Engineer: The target is the DUF3558 domain-containing protein from Prauserella, possibly just one domain of it.

Target sequence: MRTHLVKSSVTSTCAAALMLLVAGCGASEGGAETASTSKRLPNGDACSLLPKKEANRILETNNTETTPADYQCDFSSQTGFDSFNVIRGQDMSKMETGESVNISGVEGGRLEATDSGCGVSVKLDSDDPKQQFAVVSIVNPGGDLQKDACAVADEAAKSIINNLPE

Starting minibinder: NDDDIDQLLKMFEDLFKMFFKDNEKEFEHFIKELKEAIKNGASLEEIKKIIEEFQEKLADQGNFDPPLLKLFMNILYKKLKKVLKKQ

Here is the predicted structure of the unmutated complex.
Amino acid sequence: MRTHLVKSSVTSTCAAALMLLVAGCGASEGGAETASTSKRLPNGDACSLLPKKEANRILETNNTETTPADYQCDFSSQTGFDSFNVIRGQDMSKMETGESVNISGVEGGRLEATDSGCGVSVKLDSDDPKQQFAVVSIVNPGGDLQKDACAVADEAAKSIINNLPE
Amino acid sequence: NDDDIDQLLKMFEDLFKMFFKDNEKEFEHFIKELKEAIKNGASLEEIKKIIEEFQEKLADQGNFDPPLLKLFMNILYKKLKKVLKKQ
Repeated sequence: MRTHLVKSSVTSTCAAALMLLVAGCGASEGGAETASTSKRLPNGDACSLLPKKEANRILETNNTETTPADYQCDFSSQTGFDSFNVIRGQDMSKMETGESVNISGVEGGRLEATDSGCGVSVKLDSDDPKQQFAVVSIVNPGGDLQKDACAVADEAAKSIINNLPE
Repeated sequence: NDDDIDQLLKMFEDLFKMFFKDNEKEFEHFIKELKEAIKNGASLEEIKKIIEEFQEKLADQGNFDPPLLKLFMNILYKKLKKVLKKQ
């Protein structure tokens, strides 16, 4: 970044005129294509989407236990009642509120929320129903966890995205 | 103990209402039945049977995703088993 945050724009700039060029190169204006994530869910069960070390960090514990079940994985703290479920390849639209949330640069959807639970859905490819996942958290609102249910769900979703191969 | 069980069951009642809104009354009754059975000293086997019978009853109604219901019921049983084994 030689131009401060804006050079890109930058180059743009001066470009004031010329930078339209690319819709391209770095350019970038080829844009729409560069806005999409290239990440995809690998084959495998939902437990493989998130390392236990990351689940421990998210649930603020050192003893998270995982339980696979079909297209889902339960990640549960053994110290309390806090947990989250990773759900892959399922249509969660009945639970979507219509609100968007940013998950590591990918648009996620807010699922219904209560004091004890929250969810987020992420679609990696709008044309492939297998290329989506959701996280649903279950959190004791009176417990010692230093984050709420939506933070748990969103952090897990971010960790999943960050761990996906390109 | 009773406080942990009450808390767990309240958390699951809220979760069920979030995901299965059309069956709110059935879940309220189920949670009450489960709480009474536990208070009366039901074994883990009896508790599992109560959960499985309710799961089958709702699955036959066909108004939601049976695998999702099955998952939440399995999680509930696992957490109840953990709490009850502490005592």

Analyst: All the structures and binding effects here are computed estimates that only experiments could confirm.

Engineer: The first design is F19W+P67S+K79T+V83F. Binder F19 rests on target M95 and V136, P67 on target Y71, and V83 on target F81, while K79 hydrogen-bonds to target S76 and the F81 backbone. What happens?

Analyst: It ranks lower, so the start remains the working design. No reliable bound arrangement emerges, which leaves no new contacts to read and no way to blame one replacement.

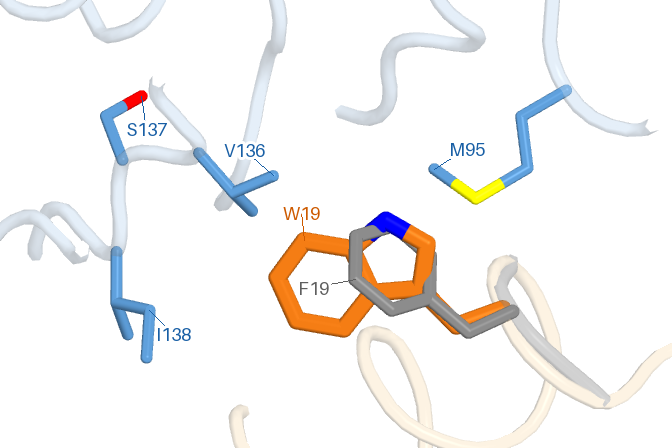
F19W laid onto the earlier pose near target M95, V136 and I138, with the old side chain gray, the new one orange and target residues blue. The close-ups each come from a single predicted structure, whose polar contacts are dashed; the description keeps to bonds found in a majority of the models.

Engineer: What about L8I+D14S? Binder L8 leans on target F81, and D14 grazes target T114 and S116.

Analyst: Predicted affinity is essentially unchanged, and neither is kept. I8 loses steady contact, while S14 stays marginal. Contacts gained along the binder's fourth helix may compensate.

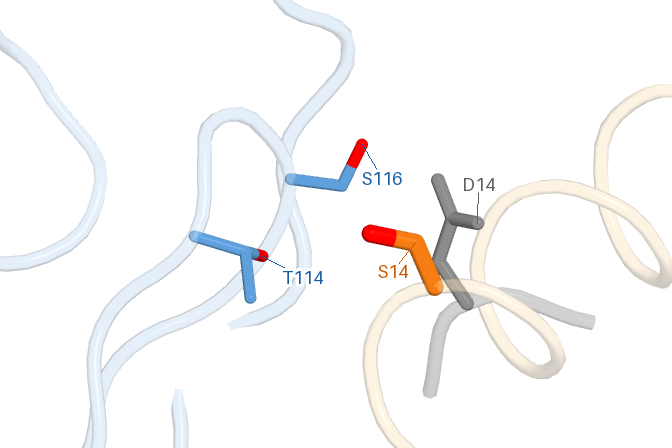
D14S beside target T114 and S116.

Engineer: Next is D65E+K78R. Binder D65 brushes target Y71 and Q90, and K78 has a hydrogen bond to target T67 and a salt bridge to D74.

Analyst: The ranking holds level, so the working design stays. E65 gains a salt bridge to target K94, but R78 only rests against target T67. One ion pair seems to be traded for another.

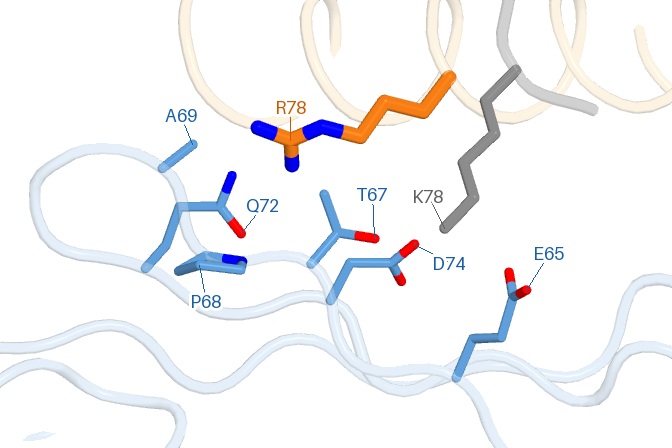
K78R near target T67, Q72 and D74.

Engineer: And Q55E+L71W? Binder Q55 has no lasting contact with the target, and L71 lies against target Q72.

Analyst: This comes out ahead in the prediction and becomes the working design. W71 reaches target Q72, N85 and I138, with a hydrogen bond to N85, and binder D14 gains hydrogen bonds around target T114. E55 stays off the interface, so the large ring covering more strand surface is the likelier cause, though it isn't tested alone.

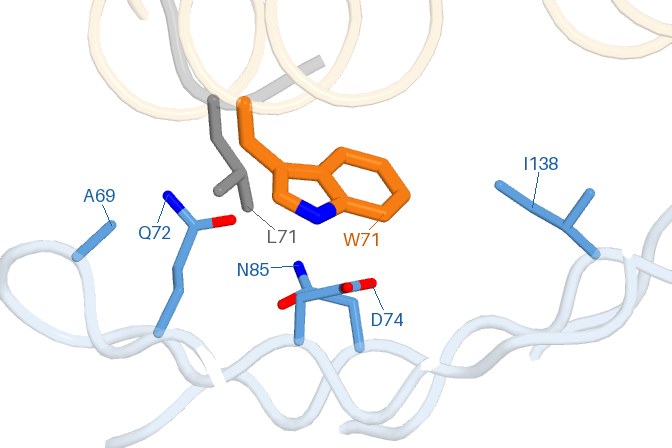
L71W among target Q72, N85 and I138.

Engineer: Now P67I+K70D+N74M+I75S, all in the fourth helix. Binder P67 touches target Y71 and makes a backbone hydrogen bond to Q72, and I75 touches target D74. K70 and N74 hold no steady contact.

Analyst: Predicted affinity rises, and all four carry forward. I67 keeps the backbone bond and lies against both target Y71 and Q72. S75 only skims the surface, and D70 and M74 make no firm contact. Binder W71 now hydrogen-bonds to target D74, so shrinking residue 75 may make room for the ring.

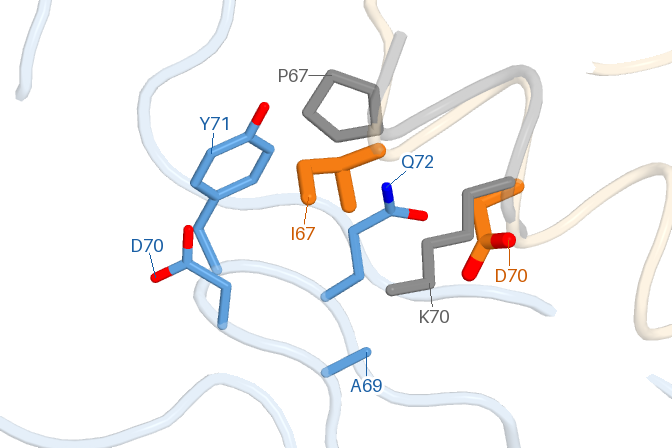
P67I and K70D near target Y71 and Q72.

Engineer: How does Q7N+M18Y+W71Q fare? Binder Q7 hydrogen-bonds to target N140, and M18 meets target E112, G117 and C118. W71 covers target D74, N85, V136 and I138, with that bond to D74.

Analyst: The predicted effect is negative, and it is dropped. The shorter N7 loses N140, Y18 sits against target E112 and T114, and Q71 touches only N85, through a hydrogen bond and close contact. Any of these changes could contribute.

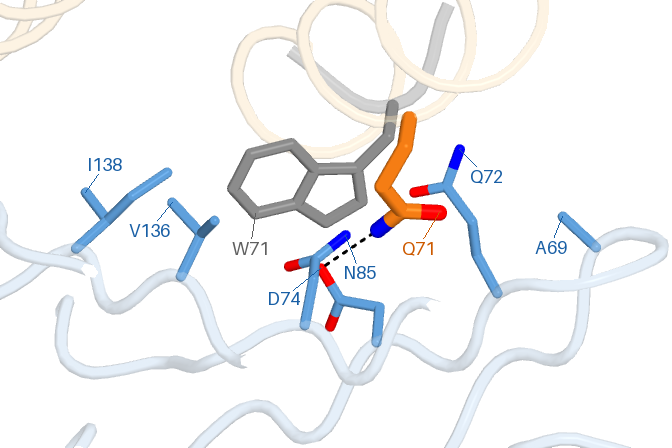
W71Q near target D74, N85, V136 and I138.

Engineer: Then M11I+M18A+F19W. Binder M11 contacts target F81, S116 and N140. M18 still meets target E112, G117 and C118, and F19 sits on M95 and V136.

Analyst: It ranks far higher and is the new working design. W19 spreads over target M95, G117, V136 and I138, and hydrogen-bonds to the E112 backbone. I11 retains target F81 and S116, while A18 hardly reaches the target. Tryptophan offers a broad nonpolar face plus a hydrogen-bond donor, and alanine plausibly clears space for it near G117. F19W was also in the first design, which ranked lower, so the accompanying residues evidently matter.

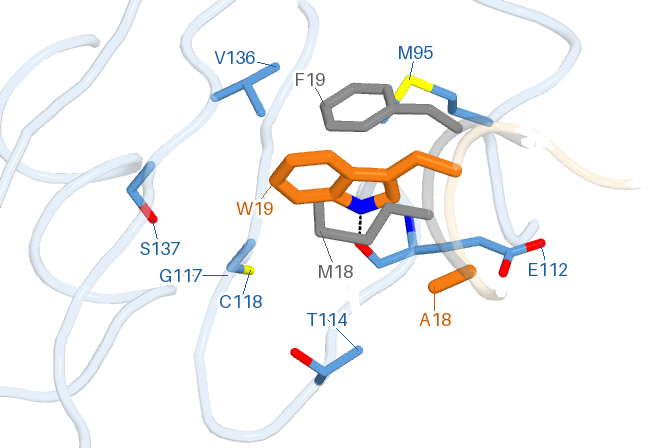
F19W and M18A near target M95, E112, G117 and V136.

Engineer: What of I11M+F12H+W19Y+D65E? Binder I11 and W19 have the contacts you just described, F12 touches target I138, and D65 hydrogen-bonds to target Y71.

Analyst: That one comes out behind in the prediction and is set aside. The pose shifts. Y19 keeps target M95 and the E112 backbone bond but loses G117, V136 and I138. M11 regains target N140, H12 still meets I138, and E65 loses the Y71 bond. Reduced coverage of the nonpolar patch is a plausible cause, though other changes come with it.

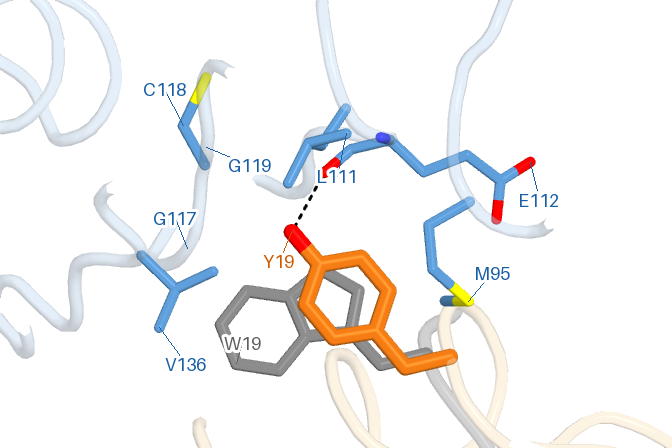
W19Y near target M95, E112, G117 and V136.

Engineer: Consider I67L+W71A. Binder I67 lies along target Y71 and Q72, and W71 still spans target D74, N85, V136 and I138.

Analyst: There is no real change in rank, so neither is adopted. A71 touches only target N85, but L67 meets target Y71, Q90 and M92, and binder L68 picks up V136. Neighbors appear able to make up for the missing ring.

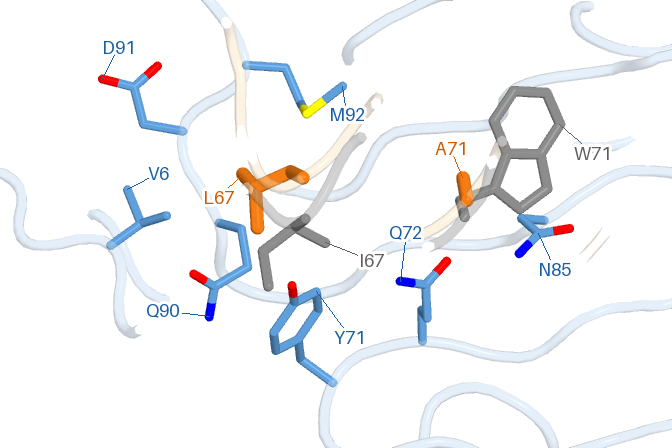
I67L and W71A near target Y71, N85, Q90 and M92, with the old binder laid onto the new pose.

Engineer: Next comes K48E+W71A+K78L+K86R. Binder W71 is as before, K78 forms a salt bridge with target D74, and neither K48 nor K86 engages the target.

Analyst: Predicted affinity is higher, making this the working design. The pose shifts, with A71 against target N85 and L78 against T67 and D74. R86 rests on target T79 and hydrogen-bonds to the backbone of Q78 and T79, while E48 stays clear. Arginine's long reach and hydrogen-bond donors suit an exposed loop backbone, and the small A71 may let the helix settle differently. The individual effects aren't separated.

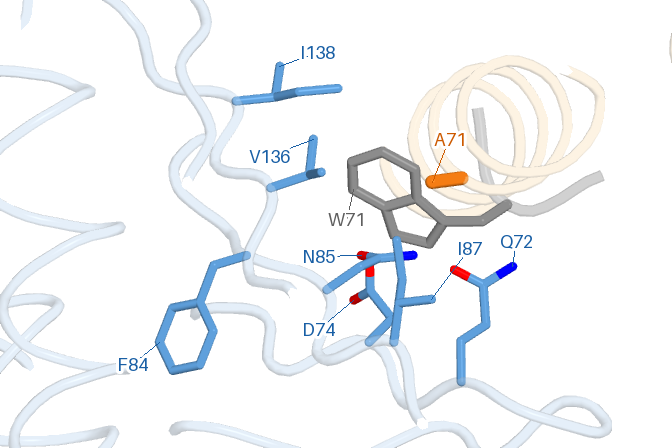
W71A near target D74, N85, V136 and I138.

Engineer: What does L8V+L15V+E52D do? Binder L8 touches target F81, L15 lies over target T114, G117 and I138, and E52 is off the interface.

Analyst: The predicted effect is neutral, and nothing carries forward. V8 still reaches target F81, V15 meets S116 and G117, and D52 makes no contact. Smaller nonpolar residues seem tolerated here, perhaps because binder D4, Q7 and K82 close in on target F81.

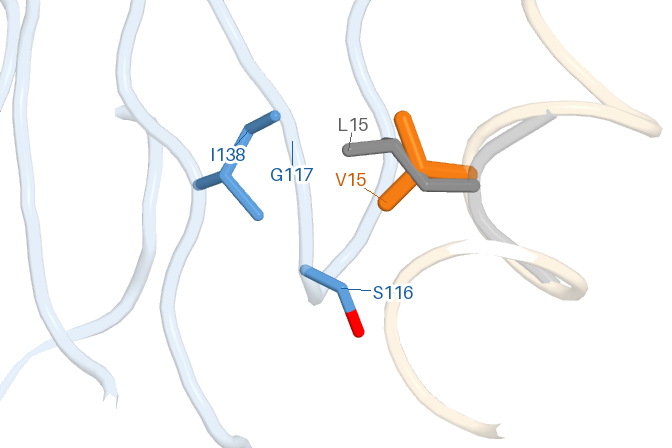
L15V near target S116, G117 and I138, with the old binder laid onto the new pose.

Engineer: And Q7K+E52D? Binder Q7 now only grazes target N140, and E52 has no target partner.

Analyst: Predicted affinity stays about where it is, as does the working design. Neither K7 nor D52 holds a contact, so there is probably little to gain or lose.

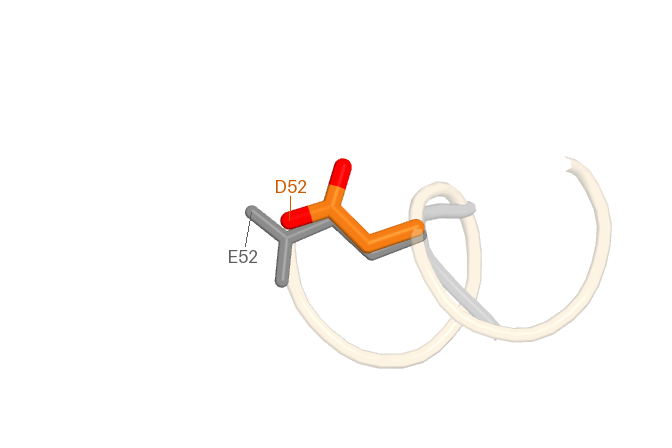
E52D, with no target residue close enough to draw.

Engineer: How about E52D+Y77F? Neither binder residue touches the target consistently.

Analyst: It ranks about the same and isn't kept. The new side chains don't engage the target either, which fits such conservative replacements having little effect.

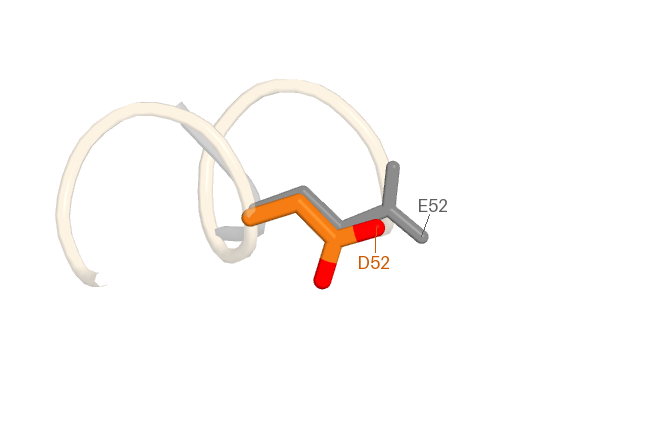
The E52D site, without any target residue near enough to show.

Engineer: Now F12R+A18N+R86Q. Binder F12 lies against target F81 and I138, A18 skims E112 and T114, and R86 grips the backbone of target Q78 and T79.

Analyst: Predicted affinity falls sharply, and the design is discarded. R12 scarcely reaches target S83 and I138, Q86 loses the backbone bonds, and N18 touches target T114. Binder S75 and K79 also lose hydrogen bonds. Putting a charge into a nonpolar contact and releasing the loop could both be costly.

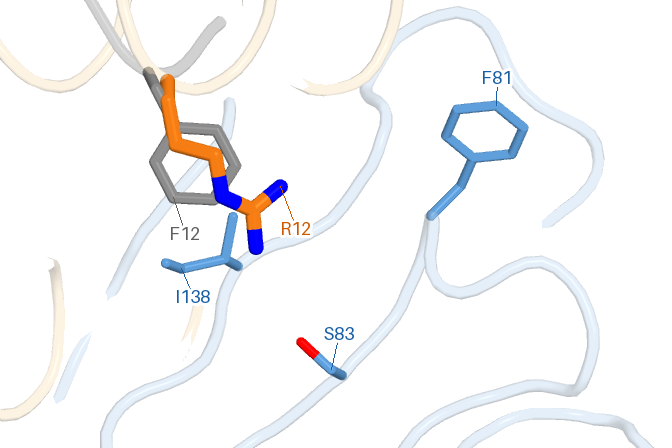
F12R near target F81, S83 and I138.

Engineer: What about A71E+F72K+K79M? Binder A71 touches target N85, and F72 brushes I138. K79 rests on target F81 and hydrogen-bonds to its backbone and to S83.

Analyst: It ranks much lower, leaving the working design in place. E71 hydrogen-bonds to target N85 and contacts Q72, I87 and V136, while K72 forms a salt bridge with target E112. M79 touches target F81 and I138 but loses lysine's hydrogen bonds, and binder W19 loses V136. The new polar contacts probably can't repay those losses and the cost of burying charges beside nonpolar residues.

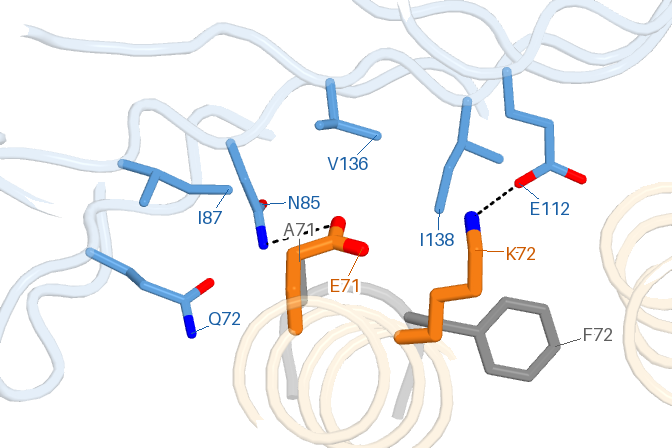
A71E and F72K near target N85, I87, E112 and V136.

Engineer: Then there is I11V+S75Q+L78F+K82R. Binder I11 meets target F81 and N140, S75 hydrogen-bonds to S83, and L78 lies on T67 and D74. K82 touches target Q78 and bonds to the backbone of S77 and G80.

Analyst: The prediction shows no clear difference, so these aren't adopted. Q75 keeps the bond to target S83 and adds bonds to the V136 and I138 backbone. F78 matches leucine's contacts, R82 swaps the target G80 bond for one to S76, and V11 loses N140. Binder M74 also loses target T67 and D74, so gains and losses may cancel.

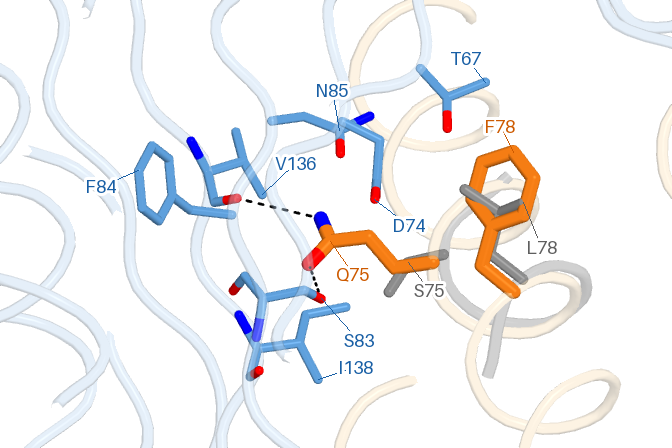
S75Q and L78F near target T67, D74, S83, V136 and I138.

Engineer: Which design is best overall?

Analyst: The one reached with K48E+W71A+K78L+K86R, which ranks far higher than the start and has a confidently predicted interface. Relative to the start, it carries M11I+M18A+F19W+K48E+Q55E+P67I+K70D+L71A+N74M+I75S+K78L+K86R.

Final sequence: NDDDIDQLLKIFEDLFKAWFKDNEKEFEHFIKELKEAIKNGASLEEIEKIIEEFEEKLADQGNFDPILLDAFMMSLYLKLKKVLKRQ

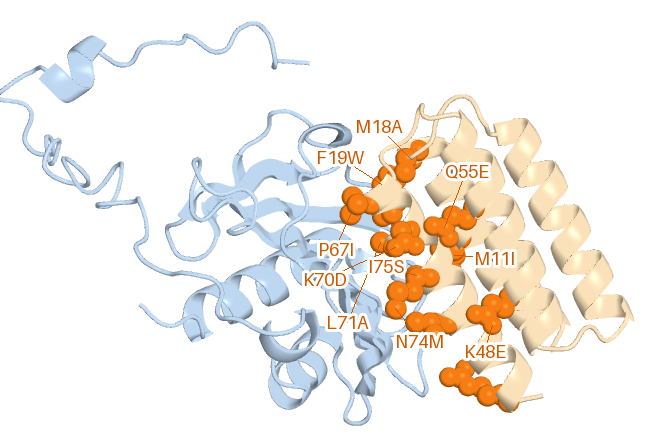
The whole final complex, with the target pale blue, the binder pale orange and side chains that differ from the start as orange spheres.

Engineer: So what does this target want from a binder?

Analyst: The predictions favor a nonpolar first helix, with binder L8, I11 and F12 around target F81 and L15 over G117 and I138. Valine seems tolerated at 8, 11 and 15. They favor tryptophan at 19, covering target V136 and I138 and bonding to the E112 backbone, with a small neighbor at 18.

On the fourth helix, they favor nonpolar residues at binder 67 and 68 near target M92, and at 74 and 78 across target T67 and D74. Position 71 accommodates tryptophan or alanine, depending on the pose. Polar side chains complete the interface: binder D70 bonds to target Y71 and Q72, serine or glutamine at 75 to S83, and K79, K82 and R86 to the backbone from target S77 to F81.

The predictions disfavor designs that put charges at binder 12, 71 or 72, shrink W19, or give up the hydrogen bonds of K79 or R86, although each of those changes comes bundled with others.